Fitting a minibinder to a bacterial DUF433 domain-containing protein

The binding site on this bacterial DUF433 domain-containing protein mixes charged side chains, many of them arginines, with small nonpolar patches. Covering such a surface strips water from polar groups, and a binder must repay that cost while matching the shape beneath. The binder here is a helical miniprotein of 65 residues.

Target sequence: MSAVTYAHIEPDEQGRPIVSGTRFKVRLIAQDHVAHGRDAEEIRRHHPGLTLGQIHSALAYYYDHKDEMDRDLEERHRRVDRLRAESASEESPGRRRLRERGLIP

Starting binder: MSIQEPEWRVLFEALLVVIEKSGKPLTKAQKKLVELMAKYISEGDFDKAGEEIDSDKLIAYIWKQ

The predicted pose of the binder on its target:
């Protein structure tokens, strides 16, 4: 059995797959593909800093590690959804102060 | 529209809640992070946000508070 490697993909300092020479996580490409049904060309249009070669390699990585990556995406979505529910709609005093200072829109 | 926009907005709001709940003045690091997130959300540059800000670490930080 040979180790599988992917052009354009390397681990970051925490072992997470990124596009080589960048901090762009494969997870973000996988999320775009899984959540929105985008193919590589549509992903490239939404991410103009990436090449099709980088995107295709990221997708190959995703499908070769699909079970693990899907689990990680689901867990991340659950954590973010809980944060969204806890951050209910009204603007906080802290956000208002930051907006008044021009630090946020 | 953006794939990443709803998540970044959620994380930004959660960070602001953590800061407000602490009752303390913003640290230099917190101010820089808030300004950076606000900038990228406003500009719609979520690829740059993901490159400059490690959202996995941010989520972990927020959860610990």
């Amino acid at each position: 059995m040979s180790a599988v490697t992917y052009a354009h993909i390397e681990p970051d300092e925490q072992g997470r797959p990124i596009v080589s020479g960048t901090r762009f996580k494969v997870r973000l490409i996988a999320q775009d593909h899984v959540a929105h049904g985008r193919d590589a060309e549509e992903i490239r249009r939404h991410h103009p800093g990436l090449t099709l070669g980088q995107i295709h390699s990221a997708l190959a990585y995703y499908y070769d590690h699909k079970d693990e990556m899907d689990r990680d995406l689901e867990e991340r979505h659950r954590r973010v959804d809980r944060l969204r529910a806890e951050s209910a709609s009204e603007e906080s005093p802290g956000r208002r102060r930051l907006r008044e200072r021009g630090l946020i829109p | 529209m953006s794939i990443q926009e709803p998540e970044w907005r959620v994380l930004f709001e959660a960070l602001l809640v953590v800061i407000e709940k602490s009752g303390k003045p913003l640290t230099k690091a917190q101010k820089k992070l808030v300004e950076l997130m606000a900038k990228y959300i406003s500009e719609g540059d979520f690829d740059k946000a993901g490159e400059e800000i490690d959202s996995d670490k941010l989520i972990a930080y927020i959860w610990k508070q």

All structures and binding changes described here are computed predictions, not observations. Each design makes one or more swaps in the incumbent, the best binder so far, and is compared with it.

Q: Does a design with Ala38→Leu in helix 2 and Asp47→Gly in helix 3 bind less or more avidly than the starting binder?

A: Less avidly, by prediction, so neither swap is kept. Ala38 rests against target Ile104, while Asp47 lies against target Phe24 and His47 and hydrogen-bonds to the histidine. The variant cannot be placed reliably on the target. Leucine may crowd its site, and glycine removes a bonding side chain and may loosen the helix, but the effects cannot be separated.

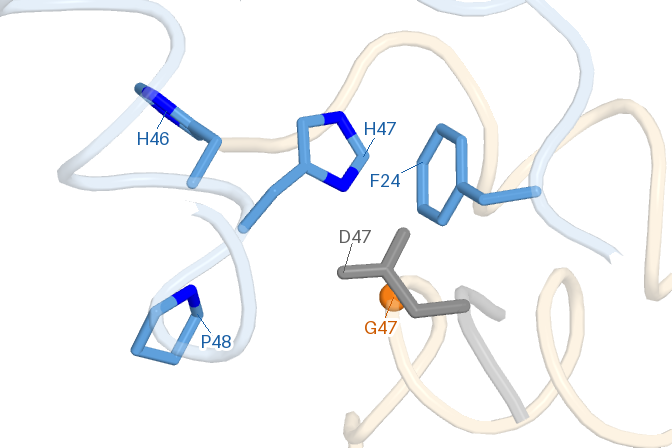
Asp47→Gly is shown with target Phe24, His46, His47 and Pro48, with the old side chain gray, the new one orange and target residues blue. Throughout, dashed lines are the polar contacts of just the one model drawn; a bond that most other predictions lack is treated as absent in the text.

Q: Suppose Glu7→Arg is introduced in helix 1. What happens to binding?

A: Predicted binding decreases, and Glu7 stays. The glutamate forms a salt bridge with target Arg76 and touches target Val80. No dependable pose emerges for the variant, but repulsion between the new arginine and Arg76 is a likely cause.

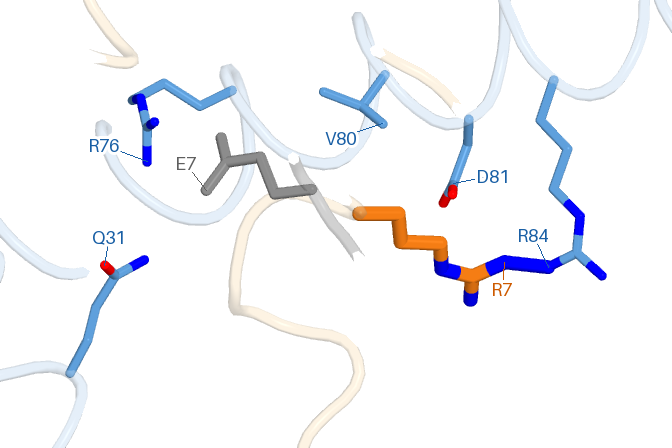
Glu7→Arg is shown with target Gln31, Arg76, Val80, Asp81 and Arg84.

Q: Is Ile59→Tyr, in helix 4, better, worse or a tie?

A: Worse in the prediction, so the incumbent stands. Ile59 nestles against target Arg76 and Arg79, whose hydrocarbon stems can accommodate a nonpolar neighbor. The larger, rigid tyrosine ring may not fit there, though the variant's placement is too uncertain to tell.

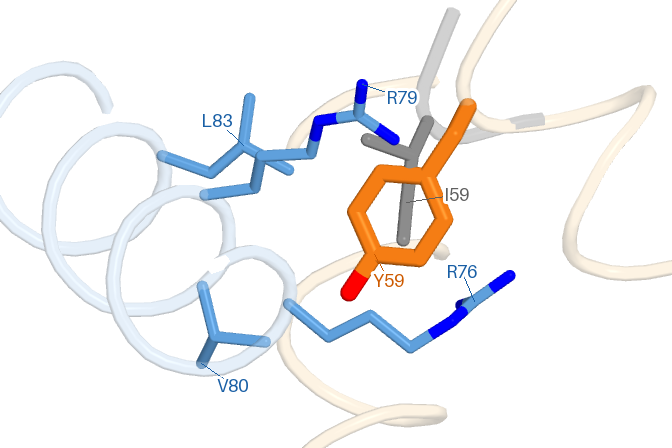
Ile59→Tyr is shown with target Arg76, Arg79, Val80 and Leu83.

Q: Does Ile3→Leu, in helix 1, make the design bind less or more avidly?

A: Less avidly, as computed, and the swap is dropped. Ile3 contacts target Gln31, Asp32 and His36. Leucine has the same volume with different branching, and without a trustworthy pose the contacts do not explain the loss.

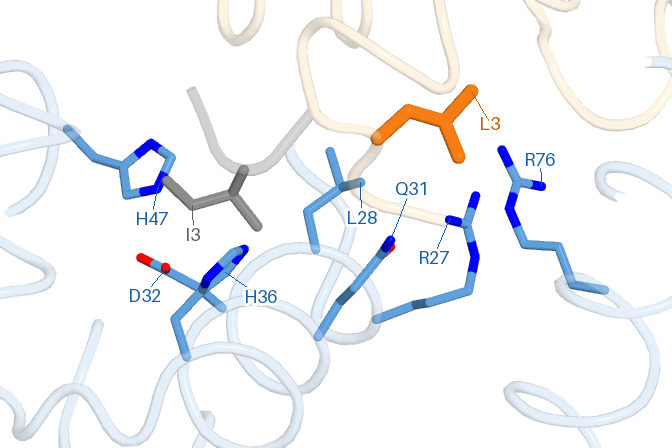
The Ile3→Leu variant is laid onto the earlier design's pose, with target Arg27, Leu28, Gln31, Asp32, His36, His47 and Arg76.

Q: What happens to binding when Ile3→Val and Val17→Asn enter helix 1 together?

A: Predicted binding increases greatly, and this design becomes the incumbent. In this pose Val3 gives up the isoleucine's steady contacts with target Gln31, Asp32 and His36. Val17 has no lasting partner on the target, whereas Asn17 hydrogen-bonds to Arg95. Binder Glu20 also leaves target Pro93. An amide oxygen suits an arginine, so the new bond is a plausible source of the gain, but this pair alone cannot assign the credit.

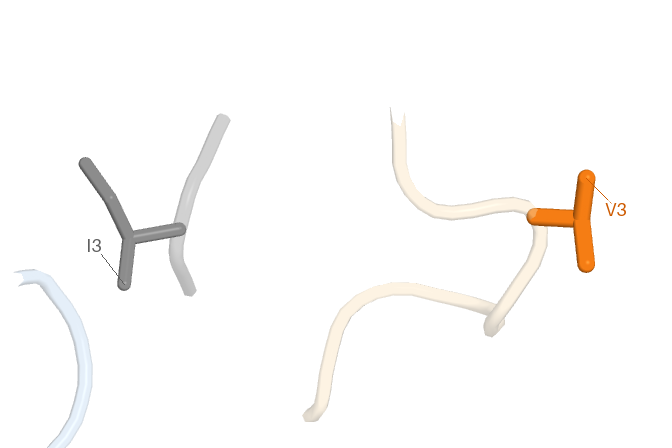
Ile3→Val is shown with the old binder laid onto the new pose and no target residue close enough to draw.

Q: Which tag fits Trp63→Glu in helix 4: better, worse or tie?

A: Better, by a large predicted margin, and the swap is carried forward. Tryptophan leans on target Arg79 and Arg82, while glutamate forms salt bridges with them. Opposite charge probably serves these arginines better than an aromatic surface does. Elsewhere, binder Arg9 gains a hydrogen bond to the backbone of target Gly102, and binder Asp56 loses its salt bridge to target Arg27.

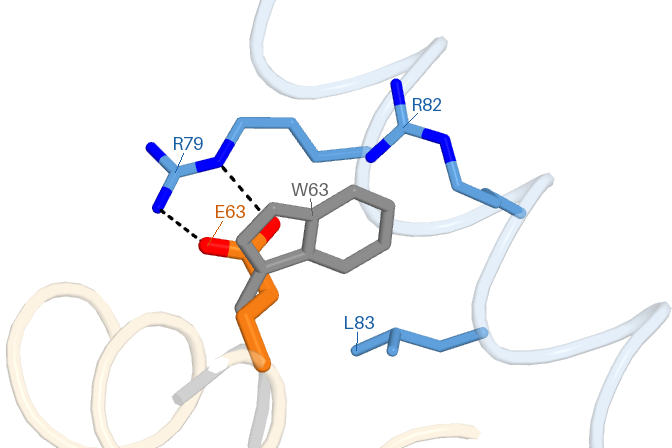
Trp63→Glu is shown with target Arg79, Arg82 and Leu83.

Q: With Ser55→Trp in helix 4, does the design bind less or more avidly than the incumbent?

A: Far less avidly, by prediction, so Ser55 stays. Serine hydrogen-bonds to target Arg76, but tryptophan only presses against it. The binder shifts, pulling its Met1 from target Arg38 and its Val3 from target Gln31 and His36. The bulky ring probably forces this move, and new contacts, such as a salt bridge from binder Glu5 to target Arg95, apparently fail to compensate.

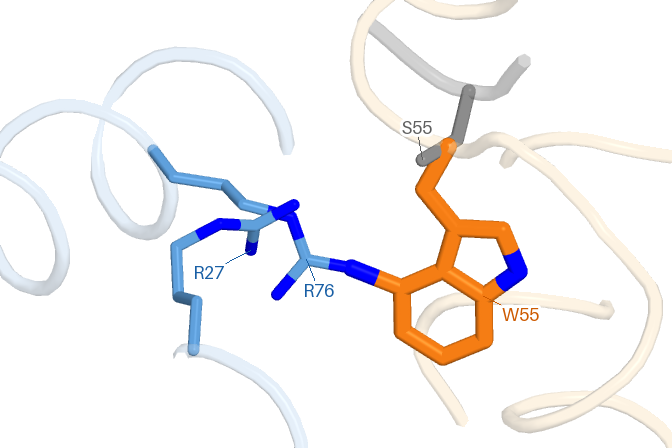
Ser55→Trp is shown with target Arg27 and Arg76.

Q: Suppose the same position takes Ser55→Gln. What happens to binding?

A: Computed binding decreases sharply, and the swap is discarded. Glutamine still hydrogen-bonds to target Arg76, yet the pose moves and the same Met1 and Val3 contacts disappear. Binder Asp54 and Asp56 gain salt bridges to target Lys25 without rescuing the design. Since a polar and an aromatic replacement both fare badly, serine's small size seems to matter.

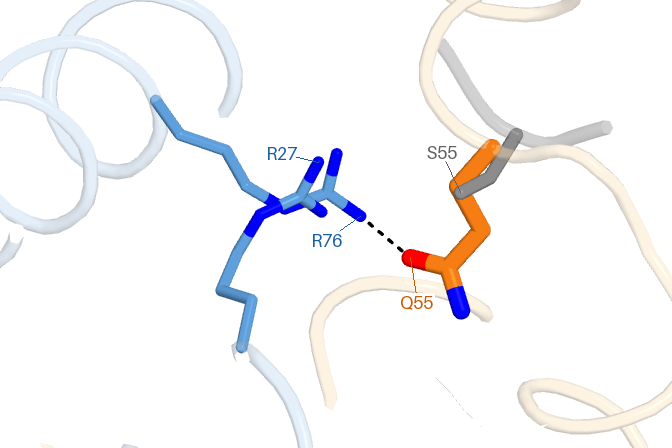
Ser55→Gln is shown with target Arg27 and Arg76.

Q: Is Pro6→Tyr, in helix 1, better, worse or a tie?

A: Better, as modelled, making this the new incumbent. Proline makes no sustained contact with the target. Tyrosine lies against target Val80 and Arg84 and hydrogen-bonds to Asp81 and Arg84. A ring tipped with a hydroxyl appears well matched to a nonpolar patch with a charged rim, and replacing proline may also steady the helix. Binder Val3 gains a backbone hydrogen bond to target His36, while binder Met1 and Arg9 lose their bonds to target Arg38 and Gly102, respectively.

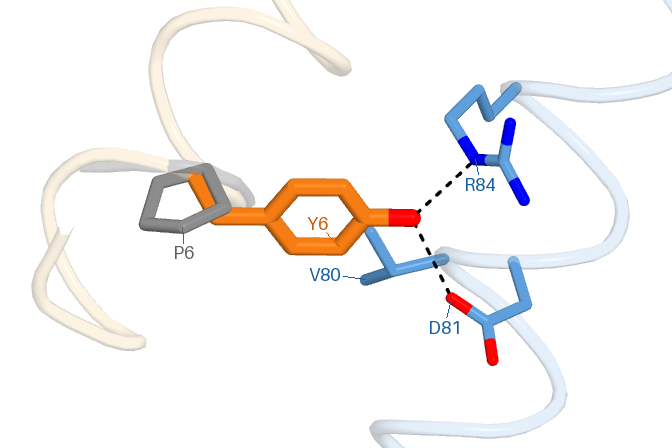
Pro6→Tyr is shown with target Val80, Asp81 and Arg84.

Q: Does the design with Glu7→Lys in helix 1 bind less or more avidly?

A: Less avidly in the prediction, so glutamate is retained. Glu7 sits against target Arg76 and Val80 and pairs with the arginine's charge. Lysine loses the salt bridge and only grazes Val80, and binder Gln4 slips off target Leu28. Together with the arginine swap, this suggests that positive charge is unwelcome at position 7.

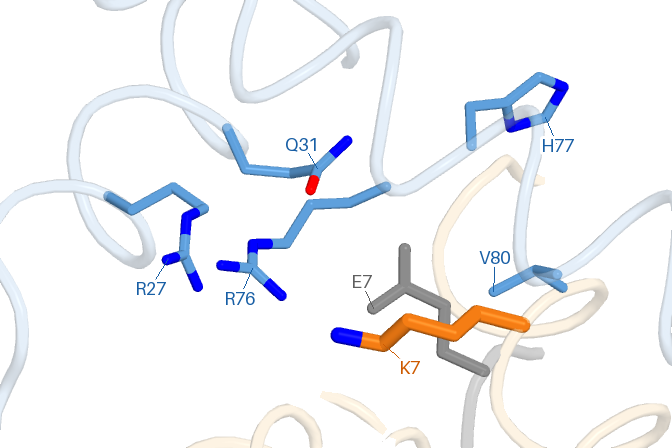
Glu7→Lys is shown with target Arg27, Gln31, Arg76, His77 and Val80.

Q: What does Glu13→Val, further along helix 1, do to binding?

A: Predicted binding stays about level, and the incumbent remains. Glu13 forms salt bridges with target Arg95 and Arg99, which valine trades for nonpolar contact with target Ile104. Binder Arg9 also picks up hydrogen bonds to the target backbone at Gly102 and Leu103. The gains may offset the losses, or the salt bridges may be worth little once the cost of shedding water is paid.

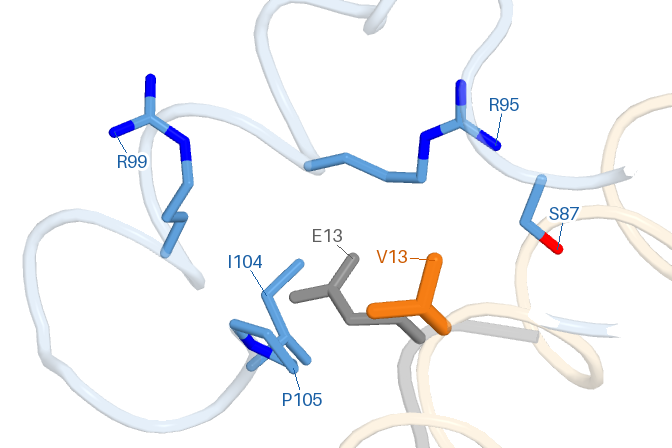
Glu13→Val is shown with target Ser87, Arg95, Arg99, Ile104 and Pro105.

Q: Which tag fits Glu13→Met with Glu20→Leu, both in helix 1: better, worse or tie?

A: A predicted tie, so neither is adopted. Methionine gives up the salt bridges and spreads across target Arg84, Ser87, Arg95, Ile104 and Pro105. Leu20 loses the glutamate's hydrogen bond to target Ser92 and finds no stable replacement. The swaps may each be neutral, or they may cancel.

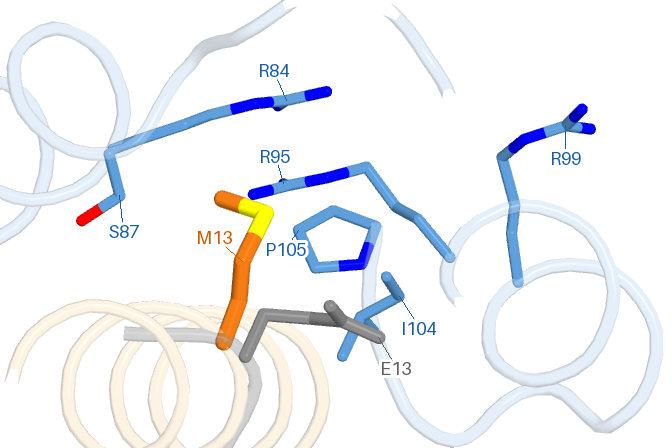
Glu13→Met is shown with target Arg84, Ser87, Arg95, Arg99, Ile104 and Pro105.

Q: With Val10→Thr and Glu13→Asp in helix 1, does the design bind less or more avidly?

A: About equally avidly, as computed, and the incumbent holds. Threonine has nearly the shape of valine and meets the same target residues, Val80, Leu83 and Arg84. The shorter aspartate keeps the salt bridge to target Arg95 but not the one to Arg99. Preserving shape at one position and charge at the other seems sufficient.

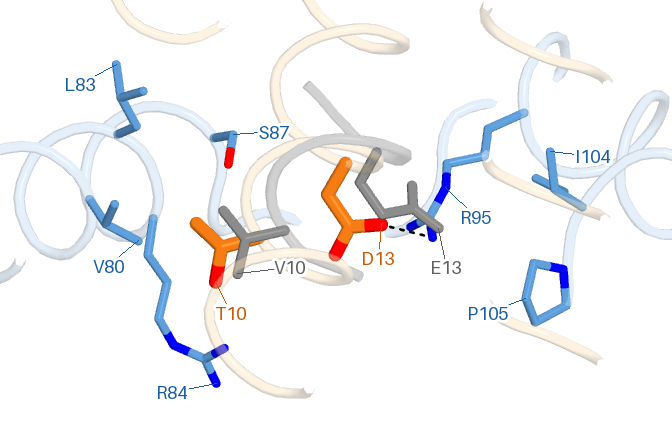
Val10→Thr and Glu13→Asp are shown with target Val80, Leu83, Arg84, Ser87, Arg95, Ile104 and Pro105.

Q: Suppose Glu7→Gln is introduced in helix 1. What happens to binding?

A: Modelled binding stays put, and Glu7 is kept. Glutamine still fits against target Arg76 and Val80, with a hydrogen bond to the arginine in place of the salt bridge. Binder Asp56 also regains its bridge to target Arg27. Negative charge thus appears dispensable here if the side chain can still accept a hydrogen bond, which charged lysine and arginine cannot.

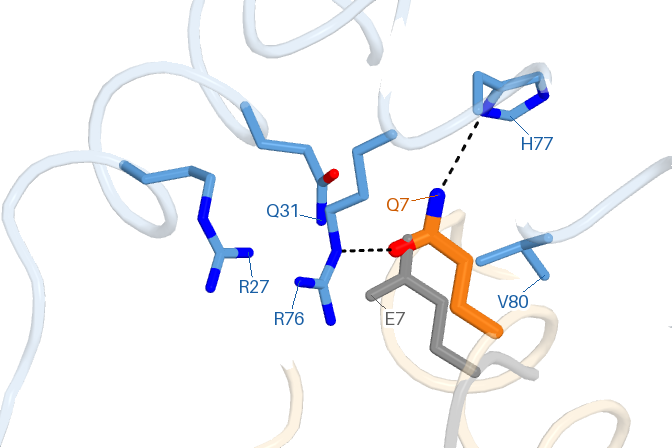
Glu7→Gln is shown with target Arg27, Gln31, Arg76, His77 and Val80.

Q: Is Ser2→Asp, in the loop before helix 1, better, worse or a tie?

A: A tie by prediction, leaving the incumbent unchanged. Serine merely brushes target His36. Aspartate forms a salt bridge with target Arg38 but also approaches the negative charge of target Asp32, so attraction and repulsion may roughly balance.

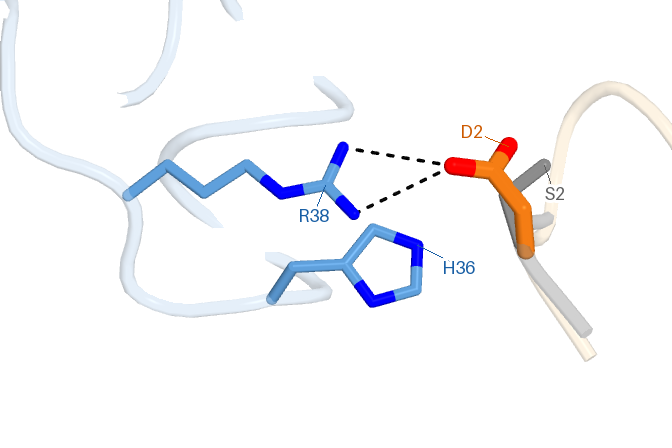
Ser2→Asp is shown with target His36 and Arg38.

Q: Does a design carrying Val3→Met and Arg9→Leu, both in helix 1, bind less or more avidly?

A: About equally avidly in the model, and neither swap is carried forward. Methionine keeps valine's contact with target Gln31 and its backbone hydrogen bond to target His36, and also reaches target His77. Binder Glu7 gains a hydrogen bond to Gln31. Neither residue at position 9 engages the target consistently. The added contacts bring no evident net benefit.

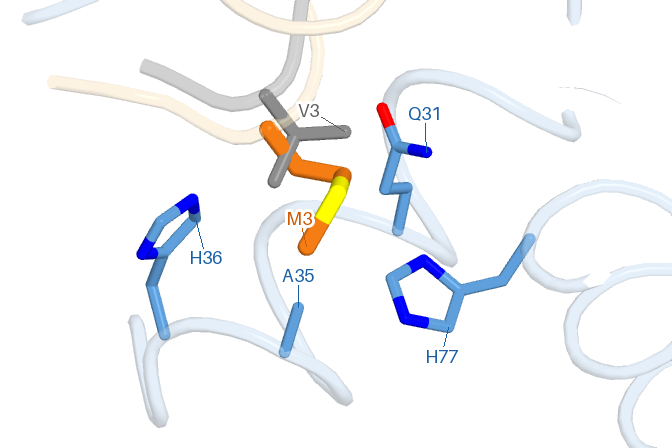
Val3→Met is shown with target Gln31, Ala35, His36 and His77.

Q: What happens to binding with Val3→Ile, which restores the starting residue?

A: Predicted binding is essentially unchanged, so Val3 stays. Isoleucine adds contact with target Ala35 while keeping the contact with Gln31 and the backbone bond to His36. This hints that Val17→Asn drives the gain of the earlier paired swap, although the binder has changed elsewhere since then.

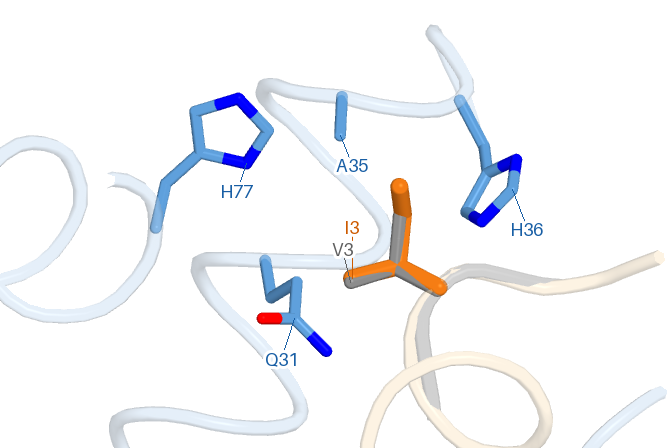
Val3→Ile is shown with target Gln31, Ala35, His36 and His77.

The best design overall carries Ile3→Val, Pro6→Tyr, Val17→Asn and Trp63→Glu. It is predicted to bind far better than the start, with a confidently modelled interface.

Final binder: MSVQEYEWRVLFEALLNVIEKSGKPLTKAQKKLVELMAKYISEGDFDKAGEEIDSDKLIAYIEKQ

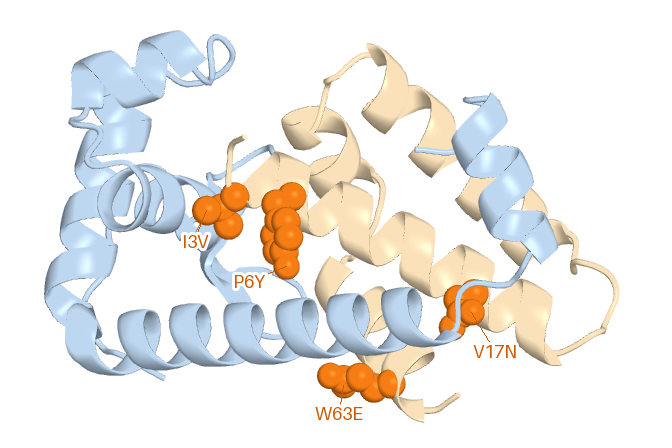
The whole final complex is shown with the target pale blue, the binder pale orange and the side chains that differ from the start as orange spheres.

The predictions favor a binder whose helices 1 and 4 meet the target helix running from Arg76 to Arg84, offering oxygen atoms to its arginines and nonpolar surface to Val80 and Leu83. On the binder, that means tyrosine at 6, glutamate or glutamine at 7, a small hydrogen-bonding serine at 55 and glutamate at 63. Val10, Ile59 and Ile62 supply compact packing, and Asp47 reaches target Phe24 and His47. Binder Asn17 is probably worth keeping, although its bond to target Arg95 is not among the final model's steady contacts.

Binder position 13 appears tolerant, and position 3 accepts valine, isoleucine or methionine, though leucine fares worse in the starting binder. The predictions argue against positive charge at 7, larger side chains at 55, tyrosine at 59, and the combination of leucine at 38 with glycine at 47.